The starting design was a helical minibinder of 63 residues, modelled against a tail protein from a viral metagenome, or possibly one domain of that protein.

Starting design: SLEEILRKYGDPEKAAMMFIFANDDKLTQADIERAAQAMLEWERDPSARPTFEEVLREILAAH

Target: MMIKGLGLSETKDYISEYDKGVEKTTWKIGVLDSDIFDLVGGNVLNRLSAMTEVVRFGLKGFANFKDNSGNEITFHTTNRIIGAVTYKIVADSIMKVIPPEIKYELANEIIKLSQLSEQEIKN

This is the structural model for those sequences.
Amino acid sequence: MMIKGLGLSETKDYISEYDKGVEKTTWKIGVLDSDIFDLVGGNVLNRLSAMTEVVRFGLKGFANFKDNSGNEITFHTTNRIIGAVTYKIVADSIMKVIPPEIKYELANEIIKLSQLSEQEIKN
Amino acid sequence: SLEEILRKYGDPEKAAMMFIFANDDKLTQADIERAAQAMLEWERDPSARPTFEEVLREILAAH
Repeated sequence: MMIKGLGLSETKDYISEYDKGVEKTTWKIGVLDSDIFDLVGGNVLNRLSAMTEVVRFGLKGFANFKDNSGNEITFHTTNRIIGAVTYKIVADSIMKVIPPEIKYELANEIIKLSQLSEQEIKN
Repeated sequence: SLEEILRKYGDPEKAAMMFIFANDDKLTQADIERAAQAMLEWERDPSARPTFEEVLREILAAH
């Protein structure tokens, strides 16, 4: 297999299985930094504790996401400093409005992207 | 709702994740660990008390 994966700046478009509309919401997801990806390893307790952070770090944007009134929701981030690194993470105001079912799908997809990229590098 | 999630999926790990995602603006790390432990105990012994659902309701009631 060719040693290729998504770069840290690259994104993939994801459409939820729950989205049956004509104008679909496109979620932009990326690969987790290896230090962040290590948070989801280990036992189930670590995984459950880290899943919200998977979304915060791995969701990079979206298009056509609307609130209950039909108004477009604009993606935005805040900064989180961990050690010497500044990460742009999803703002709390955005996290609050994403349906839990969608956050679940996004987290799993982000983990899959991160695992595939890591495996391709090691191979 | 929790009852809808448990009924719909029947998967305790997924139910725990959905609970966490639905409440991620108010749950502390201790709350998440308590929910996770309750999920594991329920998988090991579904007759255990308090039940998984009871623990989740207690966590929410504290908020």

All structures and binding outcomes described here were computed, not measured.

The binder lay against the target with its second and third helices. On helix 2, F21 nestled among the target's M51, V55, P100, K103 and Y104, while A16, M17 and I20 gathered around target L48. Binder E13 formed a salt bridge with target R47, and D24, in the loop after helix 2, formed another with target K103. Helix 3 ran past the target's V44, L48 and S49, with binder Q29 hydrogen bonded to that serine.

The first variant changed D to S at position 24 and Q to I at position 37, and predicted affinity decreased. Binder D24 had rested against target T52 while pairing with K103, whereas Q37 on helix 3 had only grazed target L45. The variant could not be placed reliably on the target. Serine cannot form the salt bridge, a plausible cost, though the two changes were not separated. The starting sequence remained the working design.

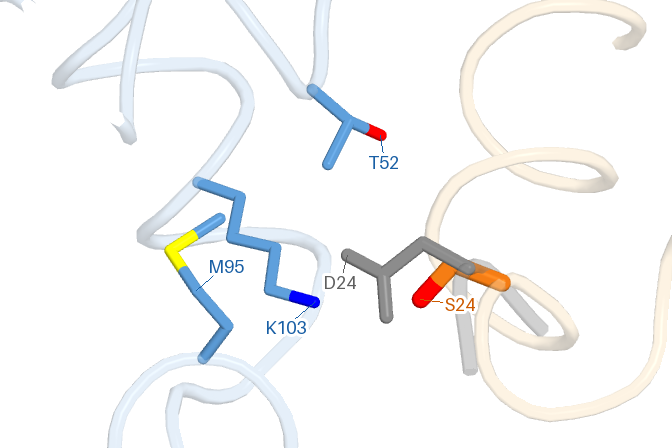
D to S at position 24, with the old side chain in gray, the new one in orange, and target T52, M95 and K103 in blue. The close-ups each come from a single predicted structure, whose polar contacts are dashed; the discussion ignores those that don't recur across predictions.

Changing Y to L at position 9 and A to G at position 36 increased predicted affinity. The binder's loop residue Y9 had brushed target Y18 and E101, and L9 made no lasting contact. On helix 3, A36 had pressed against target L48, while G36 only skimmed L45 and L48. Binder I32 also shifted from target S49 to L48. Removing a methyl group may have let the helix settle more comfortably, but either change could have been responsible. Both entered the working design.

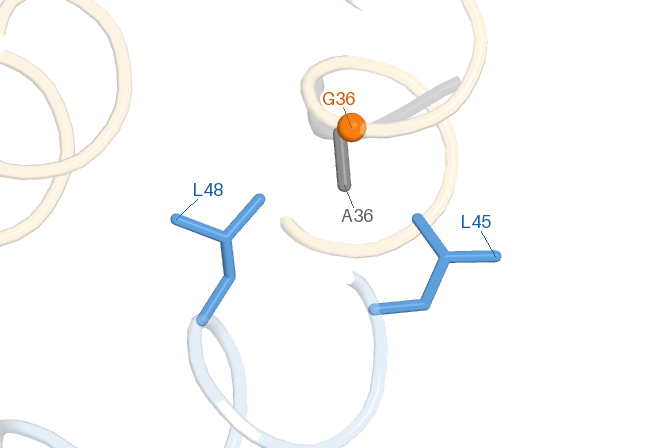
A to G at position 36, beside target L45 and L48.

With A to F at position 16 and D to E at position 24, predicted affinity decreased sharply. Binder A16 had sat against target L48, where a phenyl ring may have found too little room. Glutamate kept the charge that paired with target K103 but carried it on a longer arm. No dependable binding arrangement emerged to distinguish these explanations, and the pair was dropped.

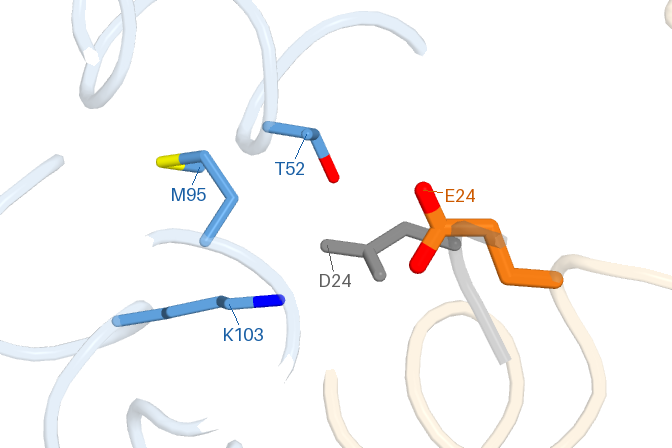
D to E at position 24, near target T52, M95 and K103.

The next variant combined K to F at position 14 with F to D at position 21, and predicted affinity fell steeply. Binder K14 had leaned on target Y104, and F21 had filled the largely nonpolar pocket beside it. The new contacts were uncertain, but burying a short, charged aspartate in place of an aromatic ring would be expected to cost a great deal. The part played by position 14 was unknown, and neither change was kept.

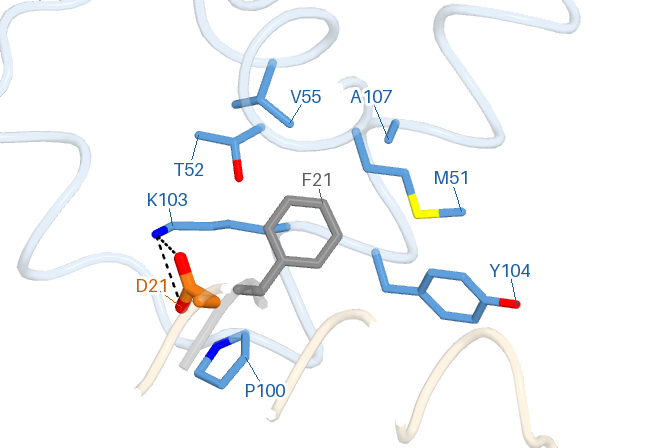
F to D at position 21, among target M51, V55, P100, K103 and Y104.

On its own, M to V at position 39 decreased predicted affinity. From helix 3, methionine had reached the target's V44 and L48, which valine scarcely met. Both side chains are hydrophobic, so the loss probably reflected the shorter reach of the branched valine. The working design retained M39.

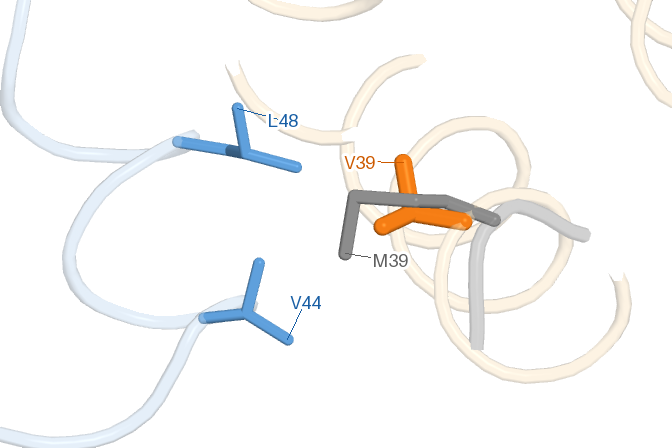
M to V at position 39, facing target V44 and L48.

A single change of F to W at position 21 produced a large decrease in predicted affinity. Phenylalanine had fitted among target M51, V55, P100, K103 and Y104, with a backbone hydrogen bond to K103. Tryptophan preserved the aromatic character, yet left the binder without a well-defined position. The pocket apparently could not accommodate the larger double ring, and F21 stayed.

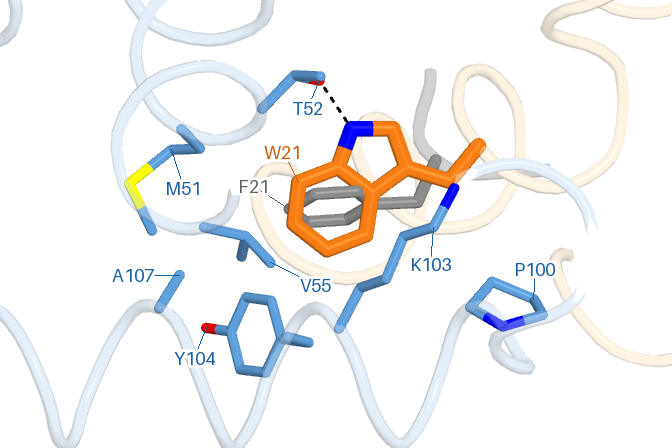
F to W at position 21, surrounded by target M51, V55, P100, Y104 and A107.

Changing M to F at position 17 also decreased predicted affinity greatly. Methionine had extended from helix 2 between target R47, L48, M51 and Y104, but the contacts of phenylalanine could not be established. A flexible chain can bend around its neighbors, whereas a rigid ring may have wedged the two surfaces apart. The change was discarded.

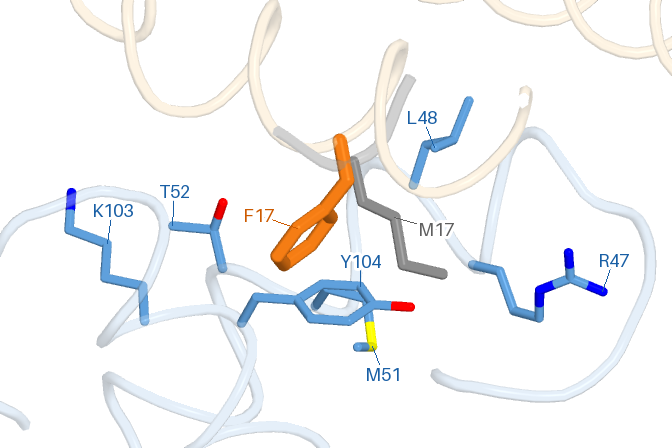
M to F at position 17, with target R47, L48, M51 and Y104.

When F to M at position 21 was paired with G to I at position 36, predicted affinity dropped far below that of the working design. The modelled complex was unreliable, leaving only the old contacts as a guide. Methionine may have filled the pocket by target M51 and Y104 less well than a flat ring, and isoleucine may have crowded target L45 and L48. Neither was carried forward.

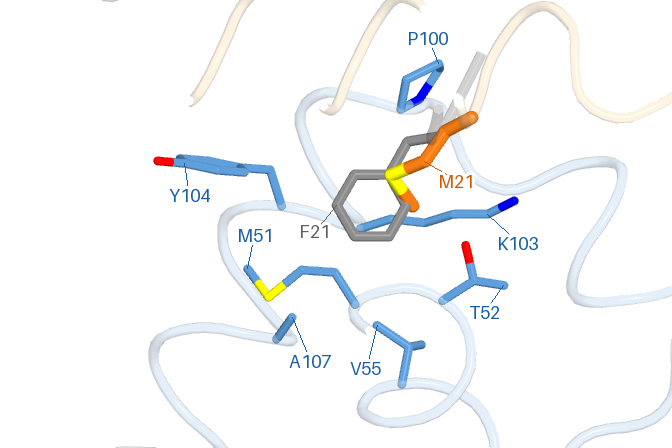
F to M at position 21, among target M51, V55, P100, K103 and Y104.

The change of M to Q at position 39 strongly decreased predicted affinity. Glutamine approaches methionine in length, but it would offer a polar amide to the nonpolar target residues V44 and L48, and no convincing fit was found. Together with the milder loss from valine, this suggested that the position needed both hydrophobicity and reach. M39 was again retained.

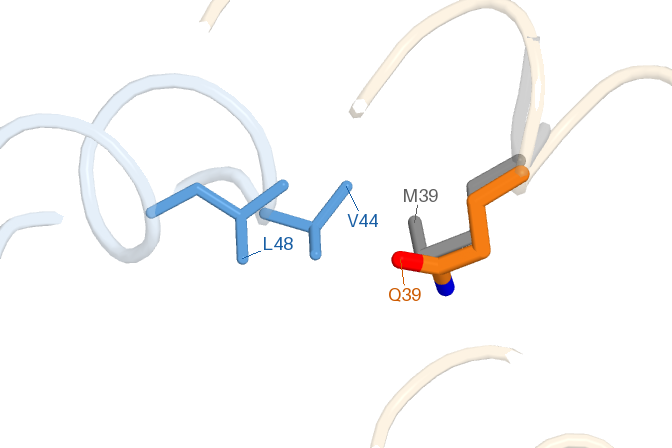
M to Q at position 39 near target V44 and L48, with the variant laid onto the earlier design's pose.

A variant with I to P at position 32 and L to F at position 40 showed a steep decrease in predicted affinity. These helix 3 residues had covered a hydrophobic stretch of the target, I32 at L48 and L40 at V44 and L45. Proline can disrupt a helix, and phenylalanine may have been too bulky, but the variant's placement was too uncertain to tell. Both were set aside.

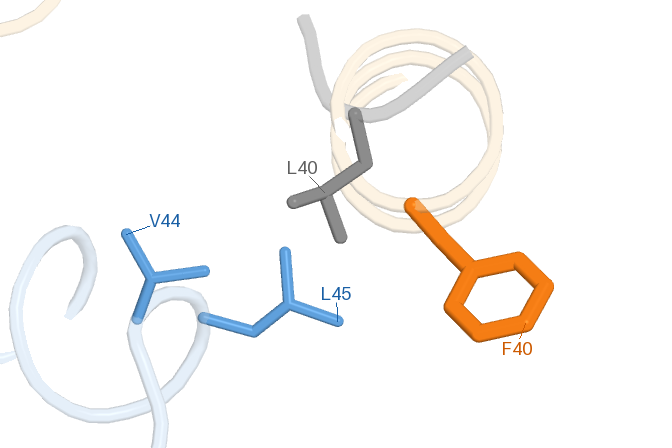
L to F at position 40 near target V44 and L45, with the variant superimposed on the earlier design's pose.

Taken alone, G to D at position 36 decreased predicted affinity by a wide margin. Glycine had made only glancing contact with target L45 and L48, and with aspartate the binder had no clear seat. The likely difficulty was fitting extra bulk and a charge against those leucines: light contact need not mean spare room. G36 remained.

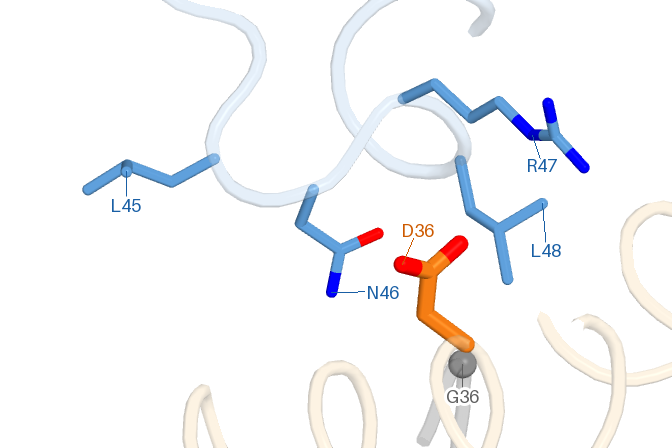
G to D at position 36, alongside target L45, N46, R47 and L48.

Combining M to S at position 17 with E to Q at position 33 increased predicted affinity. Binder S17 still touched target M51 and Y104 but gave up methionine's contacts with R47 and L48. On helix 3, E33 had had no consistent partner, whereas Q33 formed a hydrogen bond with target S49. The gain could have come from that bond, from reduced crowding at position 17, or from both. This variant became the working design.

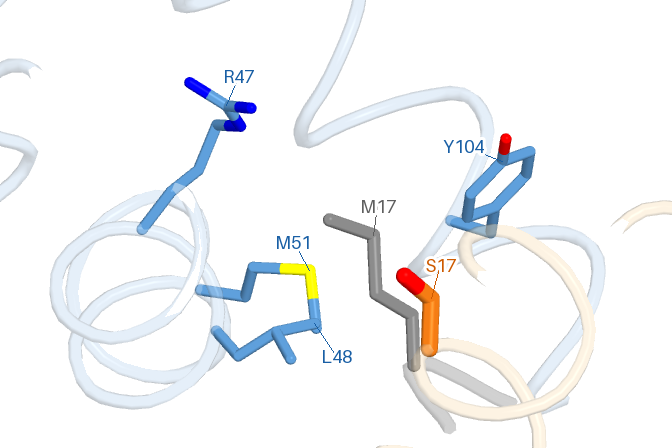
M to S at position 17, with target R47, L48, M51 and Y104.

After a change of E to L at position 13, predicted affinity decreased sharply. Glutamate had lain against target V44 and formed the salt bridge with R47. Leucine still contacted the target, at R47 and L48, but could not pair with the arginine's charge. Nonpolar contact seemed a poor substitute for the ion pair, and E13 was kept.

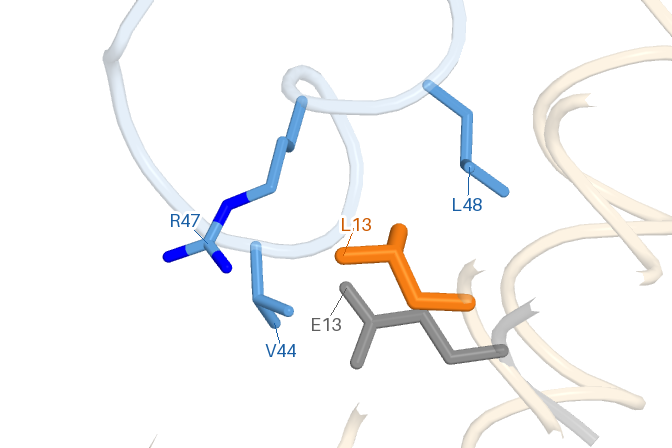
E to L at position 13, next to target V44, R47 and L48.

Together, I to L at position 20 and D to P at position 24 greatly decreased predicted affinity. Binder I20 had spanned target L48 and M51, and D24 had paired with target K103, but the variant's contacts were unclear. Leucine branches differently from isoleucine, while proline removes the charge and constrains the loop. Either could have spoiled the fit, and neither was adopted.

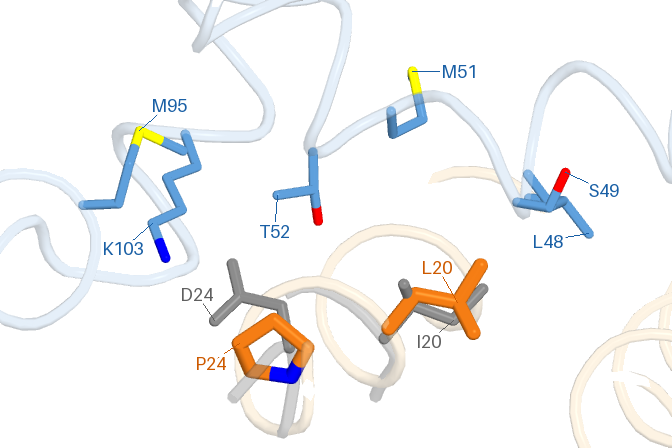
I to L at position 20 and D to P at position 24, with target L48, M51, T52 and K103.

Changing K to W at position 14 and Q to F at position 33 brought a large decrease in predicted affinity. Binder W14 stayed against target Y104, while F33 traded the hydrogen bond to target S49 for contact with L45. Elsewhere, binder I32 and M39 picked up target S49 and L48, respectively, and binder F21 lost touch with target A107. The missing hydrogen bond or a shifted fit in the pocket may have outweighed the new contacts. The working design was left as it was.

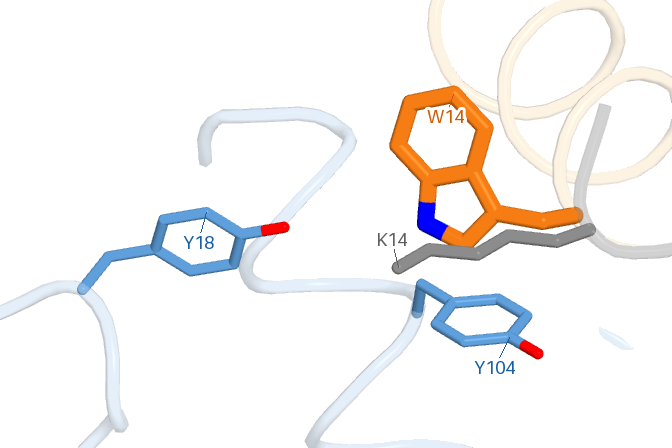
K to W at position 14, beside target Y18 and Y104.

With I to V at position 20 and G to V at position 36, predicted affinity was much lower. Valine at position 20 would shorten the reach toward target L48 and M51. At position 36, it added bulk where isoleucine and aspartate had already accompanied losses. No trustworthy complex was obtained to show which mattered more, and both changes were abandoned.

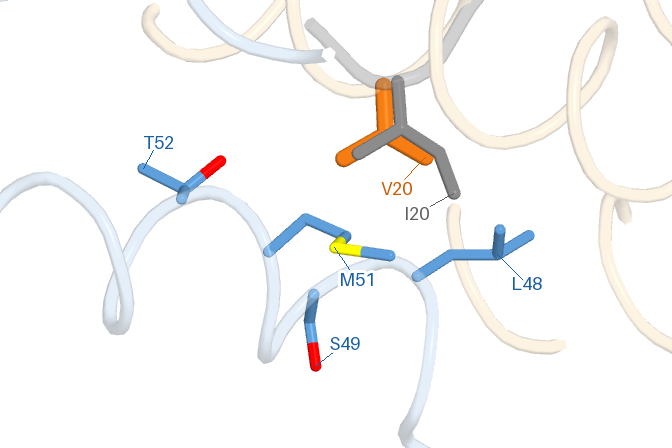
I to V at position 20, near target L48, S49, M51 and T52.

Pairing K to E at position 14 with L to E at position 40 decreased predicted affinity steeply. Binder K14 had rested on target Y104, and L40 on target V44 and L45. The variant found no settled placement, perhaps because one change reversed a charge and the other brought a charge to a nonpolar patch. Neither was kept.

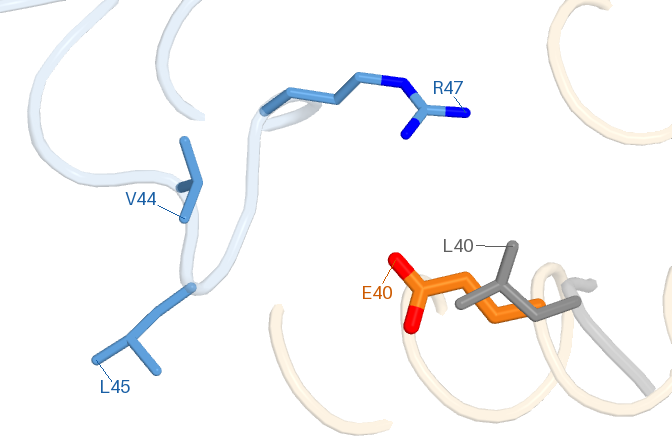
L to E at position 40, facing target V44, L45 and R47.

A lone change of M to L at position 18 increased predicted affinity. From helix 2, methionine had touched target P100, E101 and Y104, and leucine kept only the latter two. The contacts did not explain the gain, though a less flexible side chain may give up less freedom on binding. L18 joined the working design.

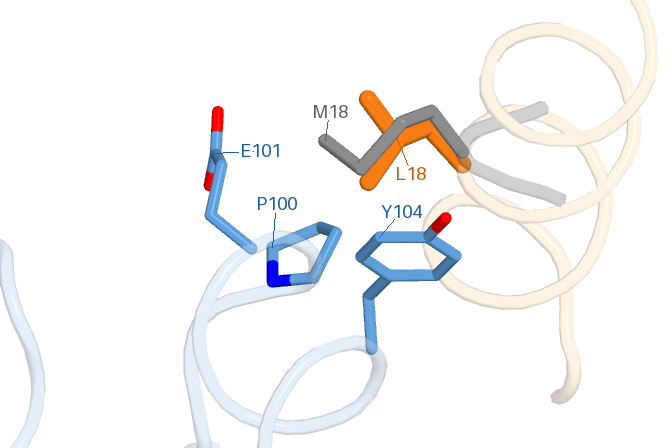
M to L at position 18, beside target P100, E101 and Y104.

That variant was the best overall, carrying L9, S17, L18, Q33 and G36. Its predicted affinity was far above that of the starting design, and its interface was modelled with confidence.

Final design: SLEEILRKLGDPEKAASLFIFANDDKLTQADIQRAGQAMLEWERDPSARPTFEEVLREILAAH

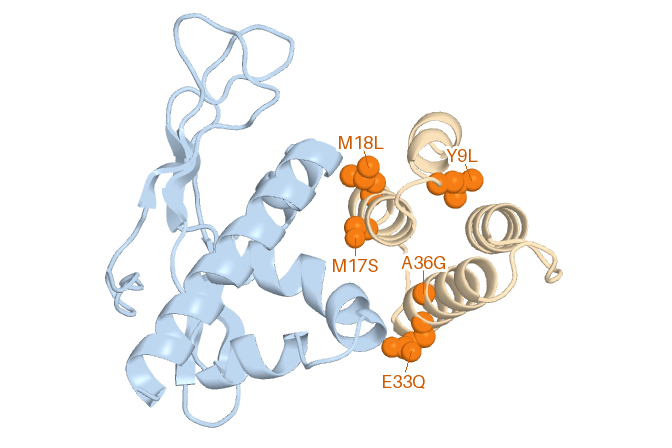
The whole final complex, with the target in pale blue, the binder in pale orange, and the side chains that differ from the start as orange spheres.

Against this target, the predictions favored closely sized hydrophobic side chains on the binder: phenylalanine at position 21 for the pocket by target M51 and Y104, leucine at 18 against target Y104, and a long, nonpolar methionine at 39 for target V44 and L48. Binder A16, I20, I32 and L40 completed the cover over target V44, L45 and L48. Around this core, the predictions favored glutamate at 13 for target R47 and, on the evidence of paired changes, aspartate at 24 for target K103, glutamine at 33 for target S49, and small residues at 17 and 36. They argued against a larger ring at 21, an aromatic ring at 17, bulk or charge at 36, polar groups at 39 and probably 40, and giving up a salt bridge for nonpolar contact.